Minibinder variants against a NUDIX domain-containing protein

The target was a NUDIX domain-containing protein from Edwardsiella.

Target sequence: MPIHTPTAPAYTLRHAVRVILVDNQGAILLLSTRDASNPDFIPSWELPGGGVQGEESLTQTACREIWEETGIHLDPATLSTPLWRREVLYRYRGEYRRQLEQICLATITQSAPPIAPAGREPFEVEDHLAYRWWRVAELETTHATLYPKSLGKHIAALLSGQSVDEAIEIWP

Starting binder sequence: SRPKSKEEIEKDKEIQELIELIQATKDEKKYRKWMDRLFKALSEAQDKGFDLSQFRAAVYRILANDRFASR

Co-folded model of the target and the binder:
Amino acid sequence: MPIHTPTAPAYTLRHAVRVILVDNQGAILLLSTRDASNPDFIPSWELPGGGVQGEESLTQTACREIWEETGIHLDPATLSTPLWRREVLYRYRGEYRRQLEQICLATITQSAPPIAPAGREPFEVEDHLAYRWWRVAELETTHATLYPKSLGKHIAALLSGQSVDEAIEIWP
Amino acid sequence: SRPKSKEEIEKDKEIQELIELIQATKDEKKYRKWMDRLFKALSEAQDKGFDLSQFRAAVYRILANDRFASR
């Protein structure tokens, strides 16, 4: 599961898309990497998505990343316009990075379907992928580390179609 | 704009000093030390809800001109 893709030079602006994927019960999909070899690993729960590749549109990126990370063939017609545009400053392998990220909503017709990266059976990915369909109330109150950091603060407004005005996020 | 607390004023001074040190140094070891401190200071200020808008342009300029990015 590619949470961050280090394909650009350190000072090149990277573009990414994340998707708030909503099932038919209103639950939101978050992904985390489980590391069975590290007993001290504390998962962060992240919206699915990833970097724009080549000349992809944002819609193409969203659909490709959702398929790759979840196995879901997202109907592009269900994808909203971006509701949350933000910048993320972070460190990666000793480099200082800046990423522009756009977050969209999409809906599916199923209730909490099982998730498996494309081209793999669910049992083949269990050791290195965790996923969870979160109720909104759980996101609003969790002490778990979320990506975006303020997802719990904003999720109700985003689900009602409101844009979010929080523009930058900084990871130490 | 609302009056800033003593804590926010002190954090602003810390961030501004780090920006100036980073922009002035030609020493990679010092550059990386101060950049790490800058990211930590910015993250801490953001977590406390402090206003960072005054620093945005300088931080972006530092990132765009990272002299040591080709590691």
């Amino acid at each position: 599961m590619p949470i961050h893709t280090p394909t650009a030079p350190a000072y090149t602006l990277r573009h990414a898309v994340r998707v708030i994927l909503v099932d038919n019960q209103g639950a939101i999909l978050l992904l985390s990497t489980r590391d069975a070899s590290n007993p001290d690993f504390i998962p962060s729960w992240e919206l699915p998505g990833g970097g724009v590749q080549g000349e992809e549109s944002l819609t193409q990126t969203a659909c490709r990343e959702i398929w790759e990370e979840t196995g879901i063939h997202l109907d592009p017609a269900t994808l909203s316009t971006p509701l949350w545009r933000r910048e993320v400053l972070y460190r990666y392998r000793g480099e200082y990075r800046r990423q522009l990220e756009q977050i969209c909503l999409a809906t599916i017709t199923q209730s909490a379907p099982p998730i498996a990266p494309a081209g793999r059976e669910p049992f083949e990915v269990e050791d290195h992928l965790a996923y969870r369909w979160w109720r909104v109330a759980e996101l609003e109150t969790t002490h778990a580390t979320l990506y975006p950091k303020s997802l719990g603060k904003h999720i109700a407004a985003l689900l009602s179609g409101q844009s979010v005005d929080e523009a930058i996020e900084i990871w130490p | 704009s609302r009056p800033k607390s003593k804590e926010e004023i002190e954090k602003d001074k810390e961030i501004q000093e780090l920006i100036e040190l980073i922009q002035a140094t030609k020493d990679e070891k010092k550059y990386r030390k101060w950049m790490d401190r800058l990211f930590k200071a910015l993250s801490e200020a953001q977590d406390k809800g402090f206003d960072l808008s005054q620093f945005r342009a300088a931080v972006y300029r530092i990132l765009a001109n990272d002299r040591f990015a080709s590691r």

Binding was never measured; all structures and outcomes here were computed predictions.

Round 1. The predicted verdict on R32H was an impaired binder compared with the starting sequence, which served as the working design. R32, on the binder's second helix, had made a hydrogen bond to the backbone of target G94. The variant could not be placed reliably on the target, but histidine may have been too short to reach that backbone. R32 was kept.

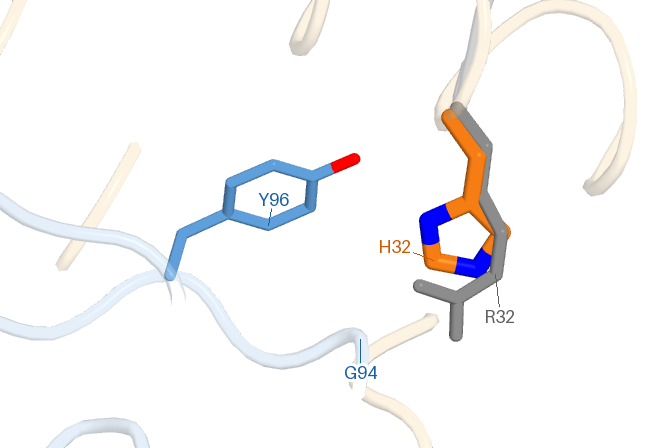
R32H laid onto the earlier design's pose, with the old side chain gray, the new one orange, and target G94 and Y96 blue. These views use one predicted model apiece and draw its polar contacts as dashes; the description keeps to bonds found in a majority of the models.

Round 2. The R32S variant was predicted to bind less strongly than the working design. Its modelled position was uncertain, leaving the fate of the bond to target G94 unknown. Serine, like histidine, can form hydrogen bonds, so the two results suggested that polarity without arginine's reach or charge was insufficient. The mutation was dropped.

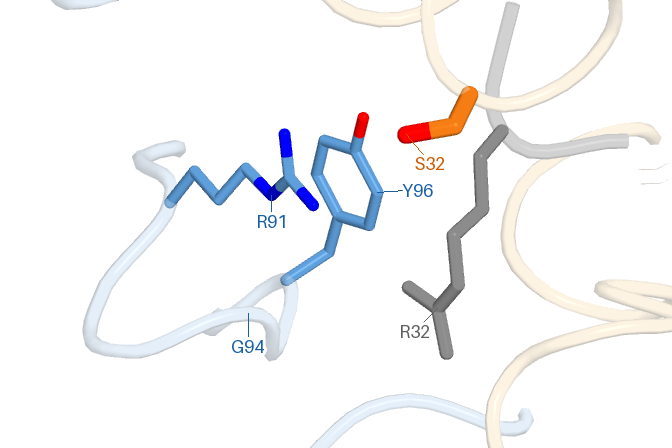
R32S, shown with target R91, G94 and Y96.

Round 3. On this prediction, M35I with K40W made binding weaker. In the binder's second helix, M35 had rested against target Y96, while K40 only grazed target P172. No dependable new contacts emerged. Branched isoleucine may have fitted the ring less well than flexible methionine, or tryptophan may have crowded the edge of the interface. Neither mutation was retained.

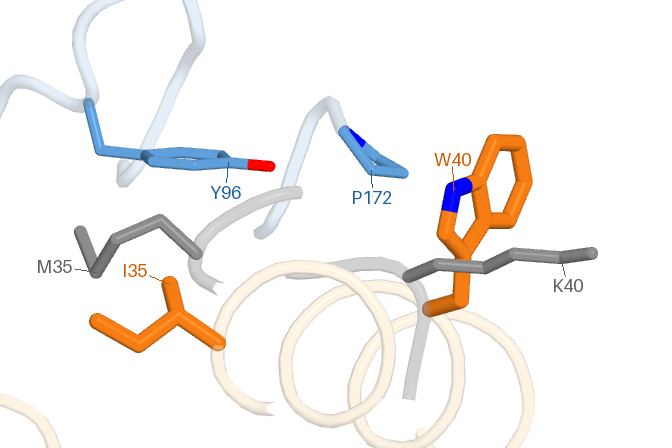
M35I and K40W, shown with target Y96 and P172.

Round 4. The L63Y variant underperformed the working design in modelled binding. L63, on the binder's third helix, had lain against Y96 in a target strand. The tyrosine's placement was unresolved, but a larger ring with a polar tip plausibly suited this contact less well than leucine did. L63 stayed.

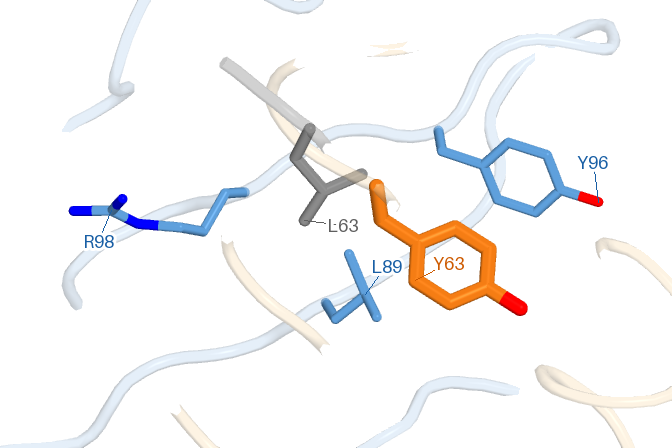
L63Y, shown with target L89, Y96 and R98.

Round 5. Together, L63A and D66E were predicted to make the design bind worse. Binder L63 had covered part of target Y96, and D66, in a binder loop, had sat near the similarly charged target E95. Alanine removed most of a nonpolar side chain, while glutamate preserved the negative charge. Either could have mattered, and the complex was too uncertain to say which. Both were discarded.

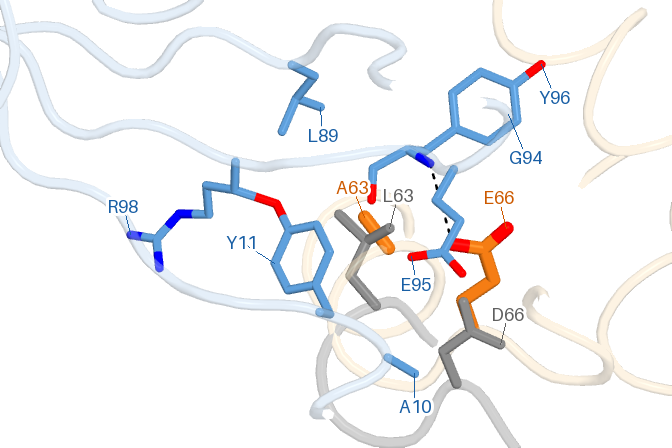
L63A and D66E, shown with target A10, Y11, L89, G94, E95, Y96 and R98.

Round 6. For L42Y with S43L, the computed verdict was a poorer binder. Both original residues, on the binder's second helix, had pressed against target I170. S43 had also touched target P172 and hydrogen-bonded to the I170 backbone, which a leucine side chain cannot do. Loss of that bond or crowding by tyrosine were possible causes, though no trustworthy arrangement was obtained. The working design stood.

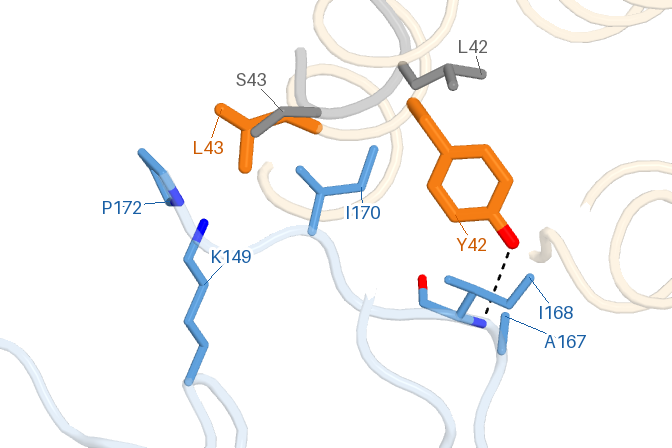
S43L and L42Y, shown with target K149, A167, I168, I170 and P172.

Round 7. The M35Y variant was expected to bind less tightly than the working design. It put a rigid aromatic ring where the binder's methionine had met target Y96, and the prediction settled on no clear binding geometry. Methionine can bend around a neighbouring ring, and this adaptability may have been what the position needed. M35 was kept.

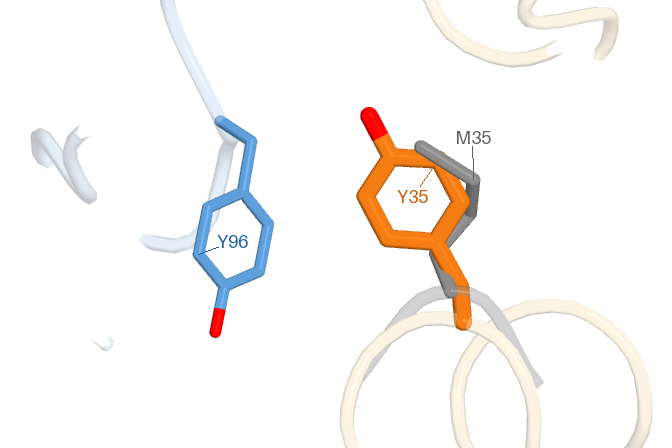
M35Y, shown with target Y96.

Round 8. According to the prediction, L42F with L52M weakened binding. Binder L42 had nestled against target I170, which the binder's loop residue L52 only brushed. The new contacts could not be assigned. As in round 6, an aromatic ring at position 42 may have been too bulky, but each time a second mutation prevented a firm conclusion. The pair was set aside.

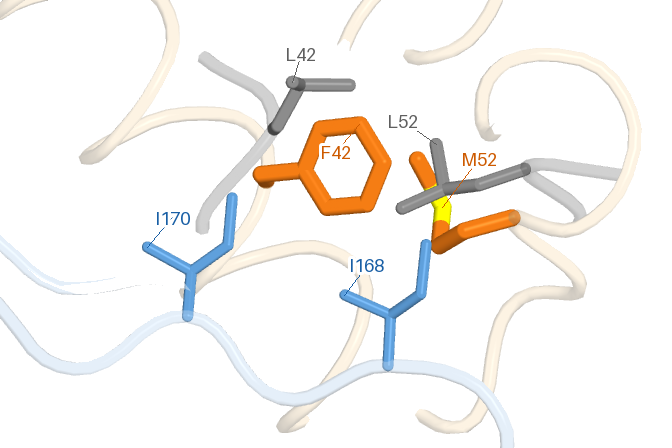
L42F and L52M, shown with target I168 and I170.

Round 9. With F39M and R71D, predicted binding fell short of the working design. F39, on the binder's second helix, had spread across target L89, Y90, R91 and Y96, while the binder's terminal R71 made glancing contact with target R93 and E95. With no reliable structure for the variant, the cause could only be inferred: methionine lacked the broad ring, and aspartate might have repelled E95. Neither was carried forward.

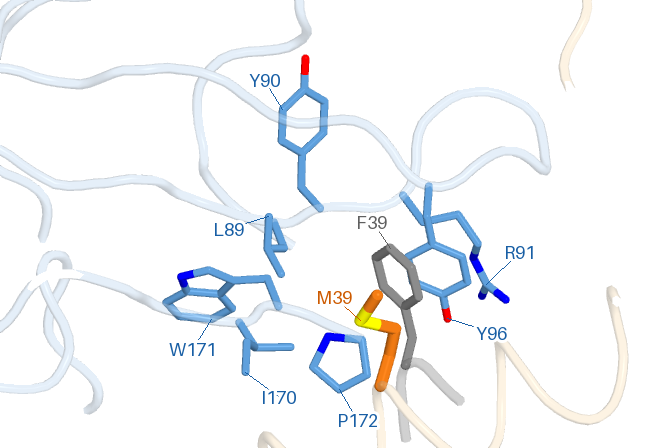
F39M, shown with target L89, Y90, R91, Y96, I170, W171 and P172.

Round 10. L63M made the design a worse binder in the prediction. Methionine preserved the nonpolar character of the leucine that had met target Y96, yet the variant found no well-defined position. Taken with L63Y, this suggested that leucine's compact, branched shape mattered as well as its hydrophobicity. The working design was unchanged.

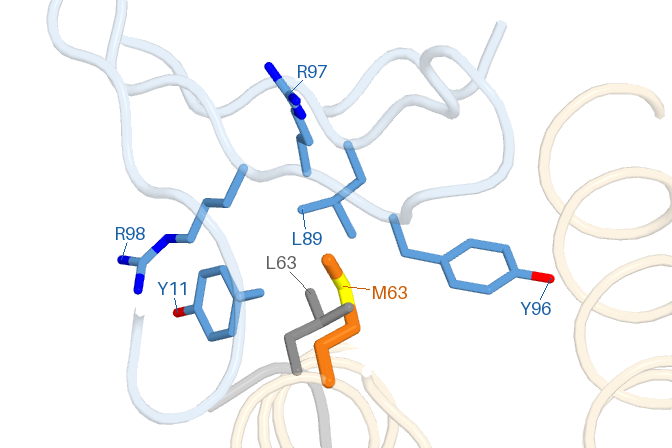
L63M, shown with target Y11, L89, Y96, R97 and R98.

Round 11. The predicted verdict on D36Y with L63K was a severely impaired binder. D36, on the binder's second helix, had lain against target R91, forming a salt bridge with it and a hydrogen bond with target Y96. Tyrosine removed the charge needed for that bridge, while lysine brought a charge where binder L63 had made a nonpolar contact with Y96. Disturbing both contacts might explain the large drop, but the new geometry was uncertain and the effects could not be separated. Both were rejected.

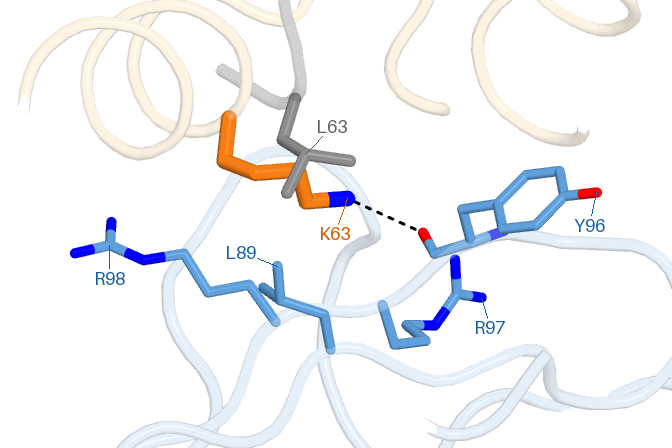
L63K, shown with target L89, Y96, R97 and R98.

Round 12. The variant carrying D36F and Y60W was computed to bind less strongly than the working design. Y60, on the binder's third helix, had hydrogen-bonded to target E87 and leaned on target R98 and I168. Tryptophan lacked its hydroxyl, and phenylalanine could not reproduce the polar bonds from binder D36 to target R91 and Y96. Either loss was a plausible cause, though the variant's own contacts remained unknown. Neither mutation was kept.

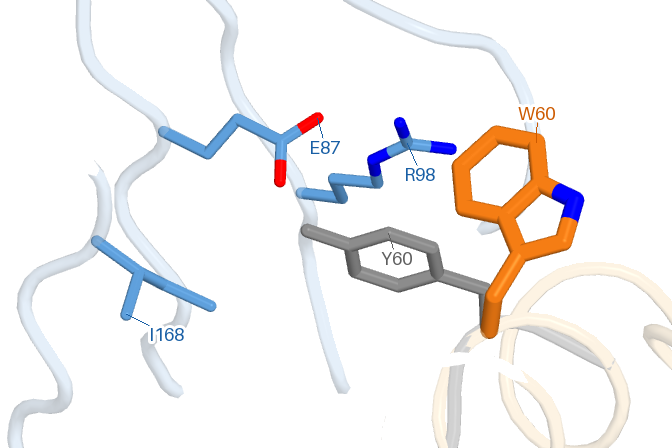
Y60W laid onto the earlier design's pose, with target E87, R98 and I168.

Round 13. On this prediction, R32S with Y60D left binding weaker. R32S, at the binder's contact with target G94, had already been unfavorable alone, so the effect of Y60D was not established. Aspartate might have repelled target E87 and given up the ring's packing against R98 and I168, but no credible complex was available to check this. The working design again stood.

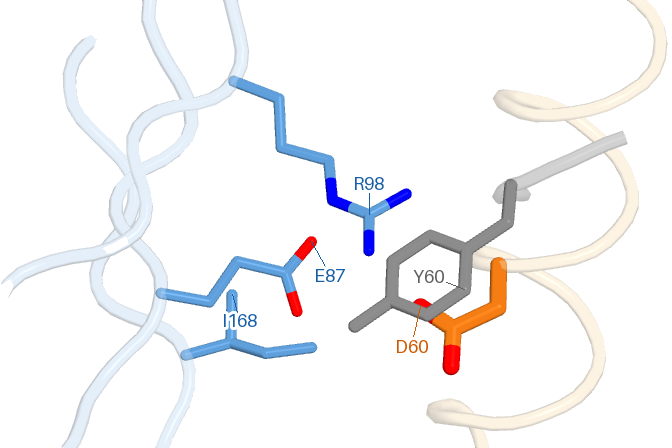
Y60D, shown with target E87, R98 and I168.

Round 14. With Q46N and S70K, predicted binding far outperformed the working design. Q46, on the binder's second helix, had hydrogen-bonded to the backbones of target I168 and I170. The shorter N46 kept the I168 bond and still rested against I170, but lost the bond to it. In the binder's terminal loop, S70 had made no lasting contact, whereas K70 lightly touched target R93 and E95. A shorter amide may have let the helix sit better, and lysine may have offset the repulsion between binder D66 and target E95. These modest contact changes did not fully explain the large gain, and neither mutation could be credited alone. Both entered the working design.

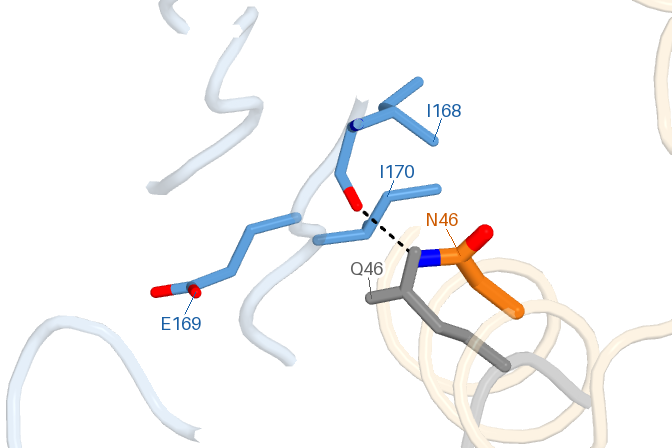
Q46N, shown with target I168, E169 and I170.

Round 15. R56L was predicted to make the updated working design bind better. In that design, R56 on the third helix had formed a salt bridge with target E87; L56 instead settled against target I168. Elsewhere, binder S43 lost its contact with target W171. Covering a nonpolar side chain may have been worth more than the salt bridge, since charged groups pay a cost for shedding water. R56L was carried forward.

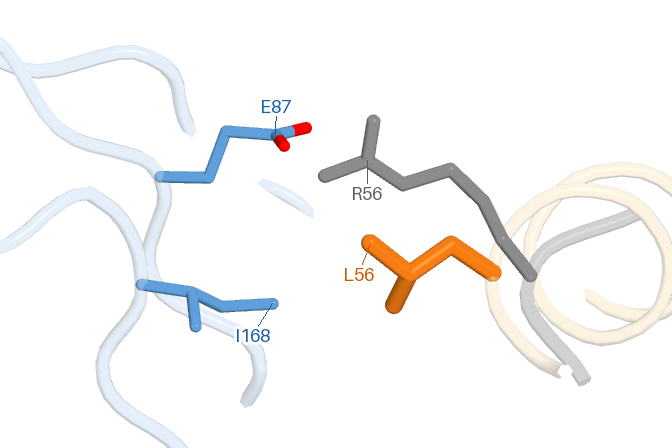
R56L, shown with target E87 and I168.

The best design overall combined Q46N, R56L and S70K. Its predicted binding ranked far above the start, and its interface was modelled with confidence. In that complex, binder K70 lay against target E95 and hydrogen-bonded to it through its own backbone.

Final binder sequence: SRPKSKEEIEKDKEIQELIELIQATKDEKKYRKWMDRLFKALSEANDKGFDLSQFLAAVYRILANDRFAKR

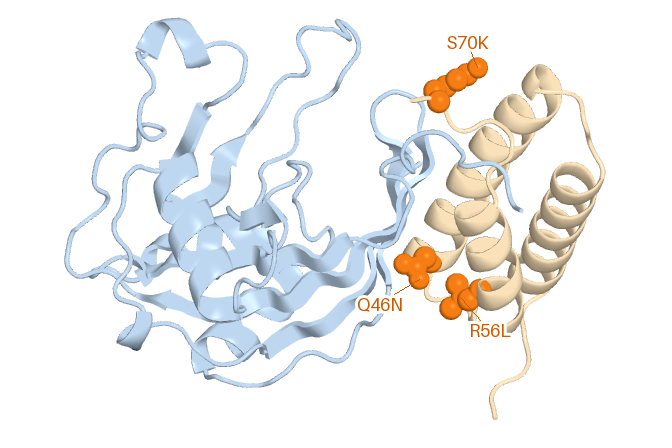
The whole final complex, with the target pale blue, the binder pale orange, and side chains that differ from the start as orange spheres.

The predictions favored a binder that covered the target's strands with well-fitted nonpolar side chains: flexible M35 and branched L63 on target Y96, aromatic F39 across target L89, Y90, Y96 and P172, and leucines at 42 and 56 on target I170 and I168, respectively. Polar contacts accompanied this packing. The binder's long R32, small S43 and short amide N46 bonded to the target backbone at G94, I170 and I168. Its acidic D36 and D47 paired with target R91 and K149, and its Y60 bonded to target E87. The largest predicted gain came from N46 together with K70 beside target E95.

The predictions disfavored shortening binder R32 to histidine or serine, placing tyrosine at 35, and replacing L63 with tyrosine or even methionine. On the weaker evidence of paired mutations, they also argued against aromatic rings at binder positions 36 and 42, and against giving up F39, S43 or Y60.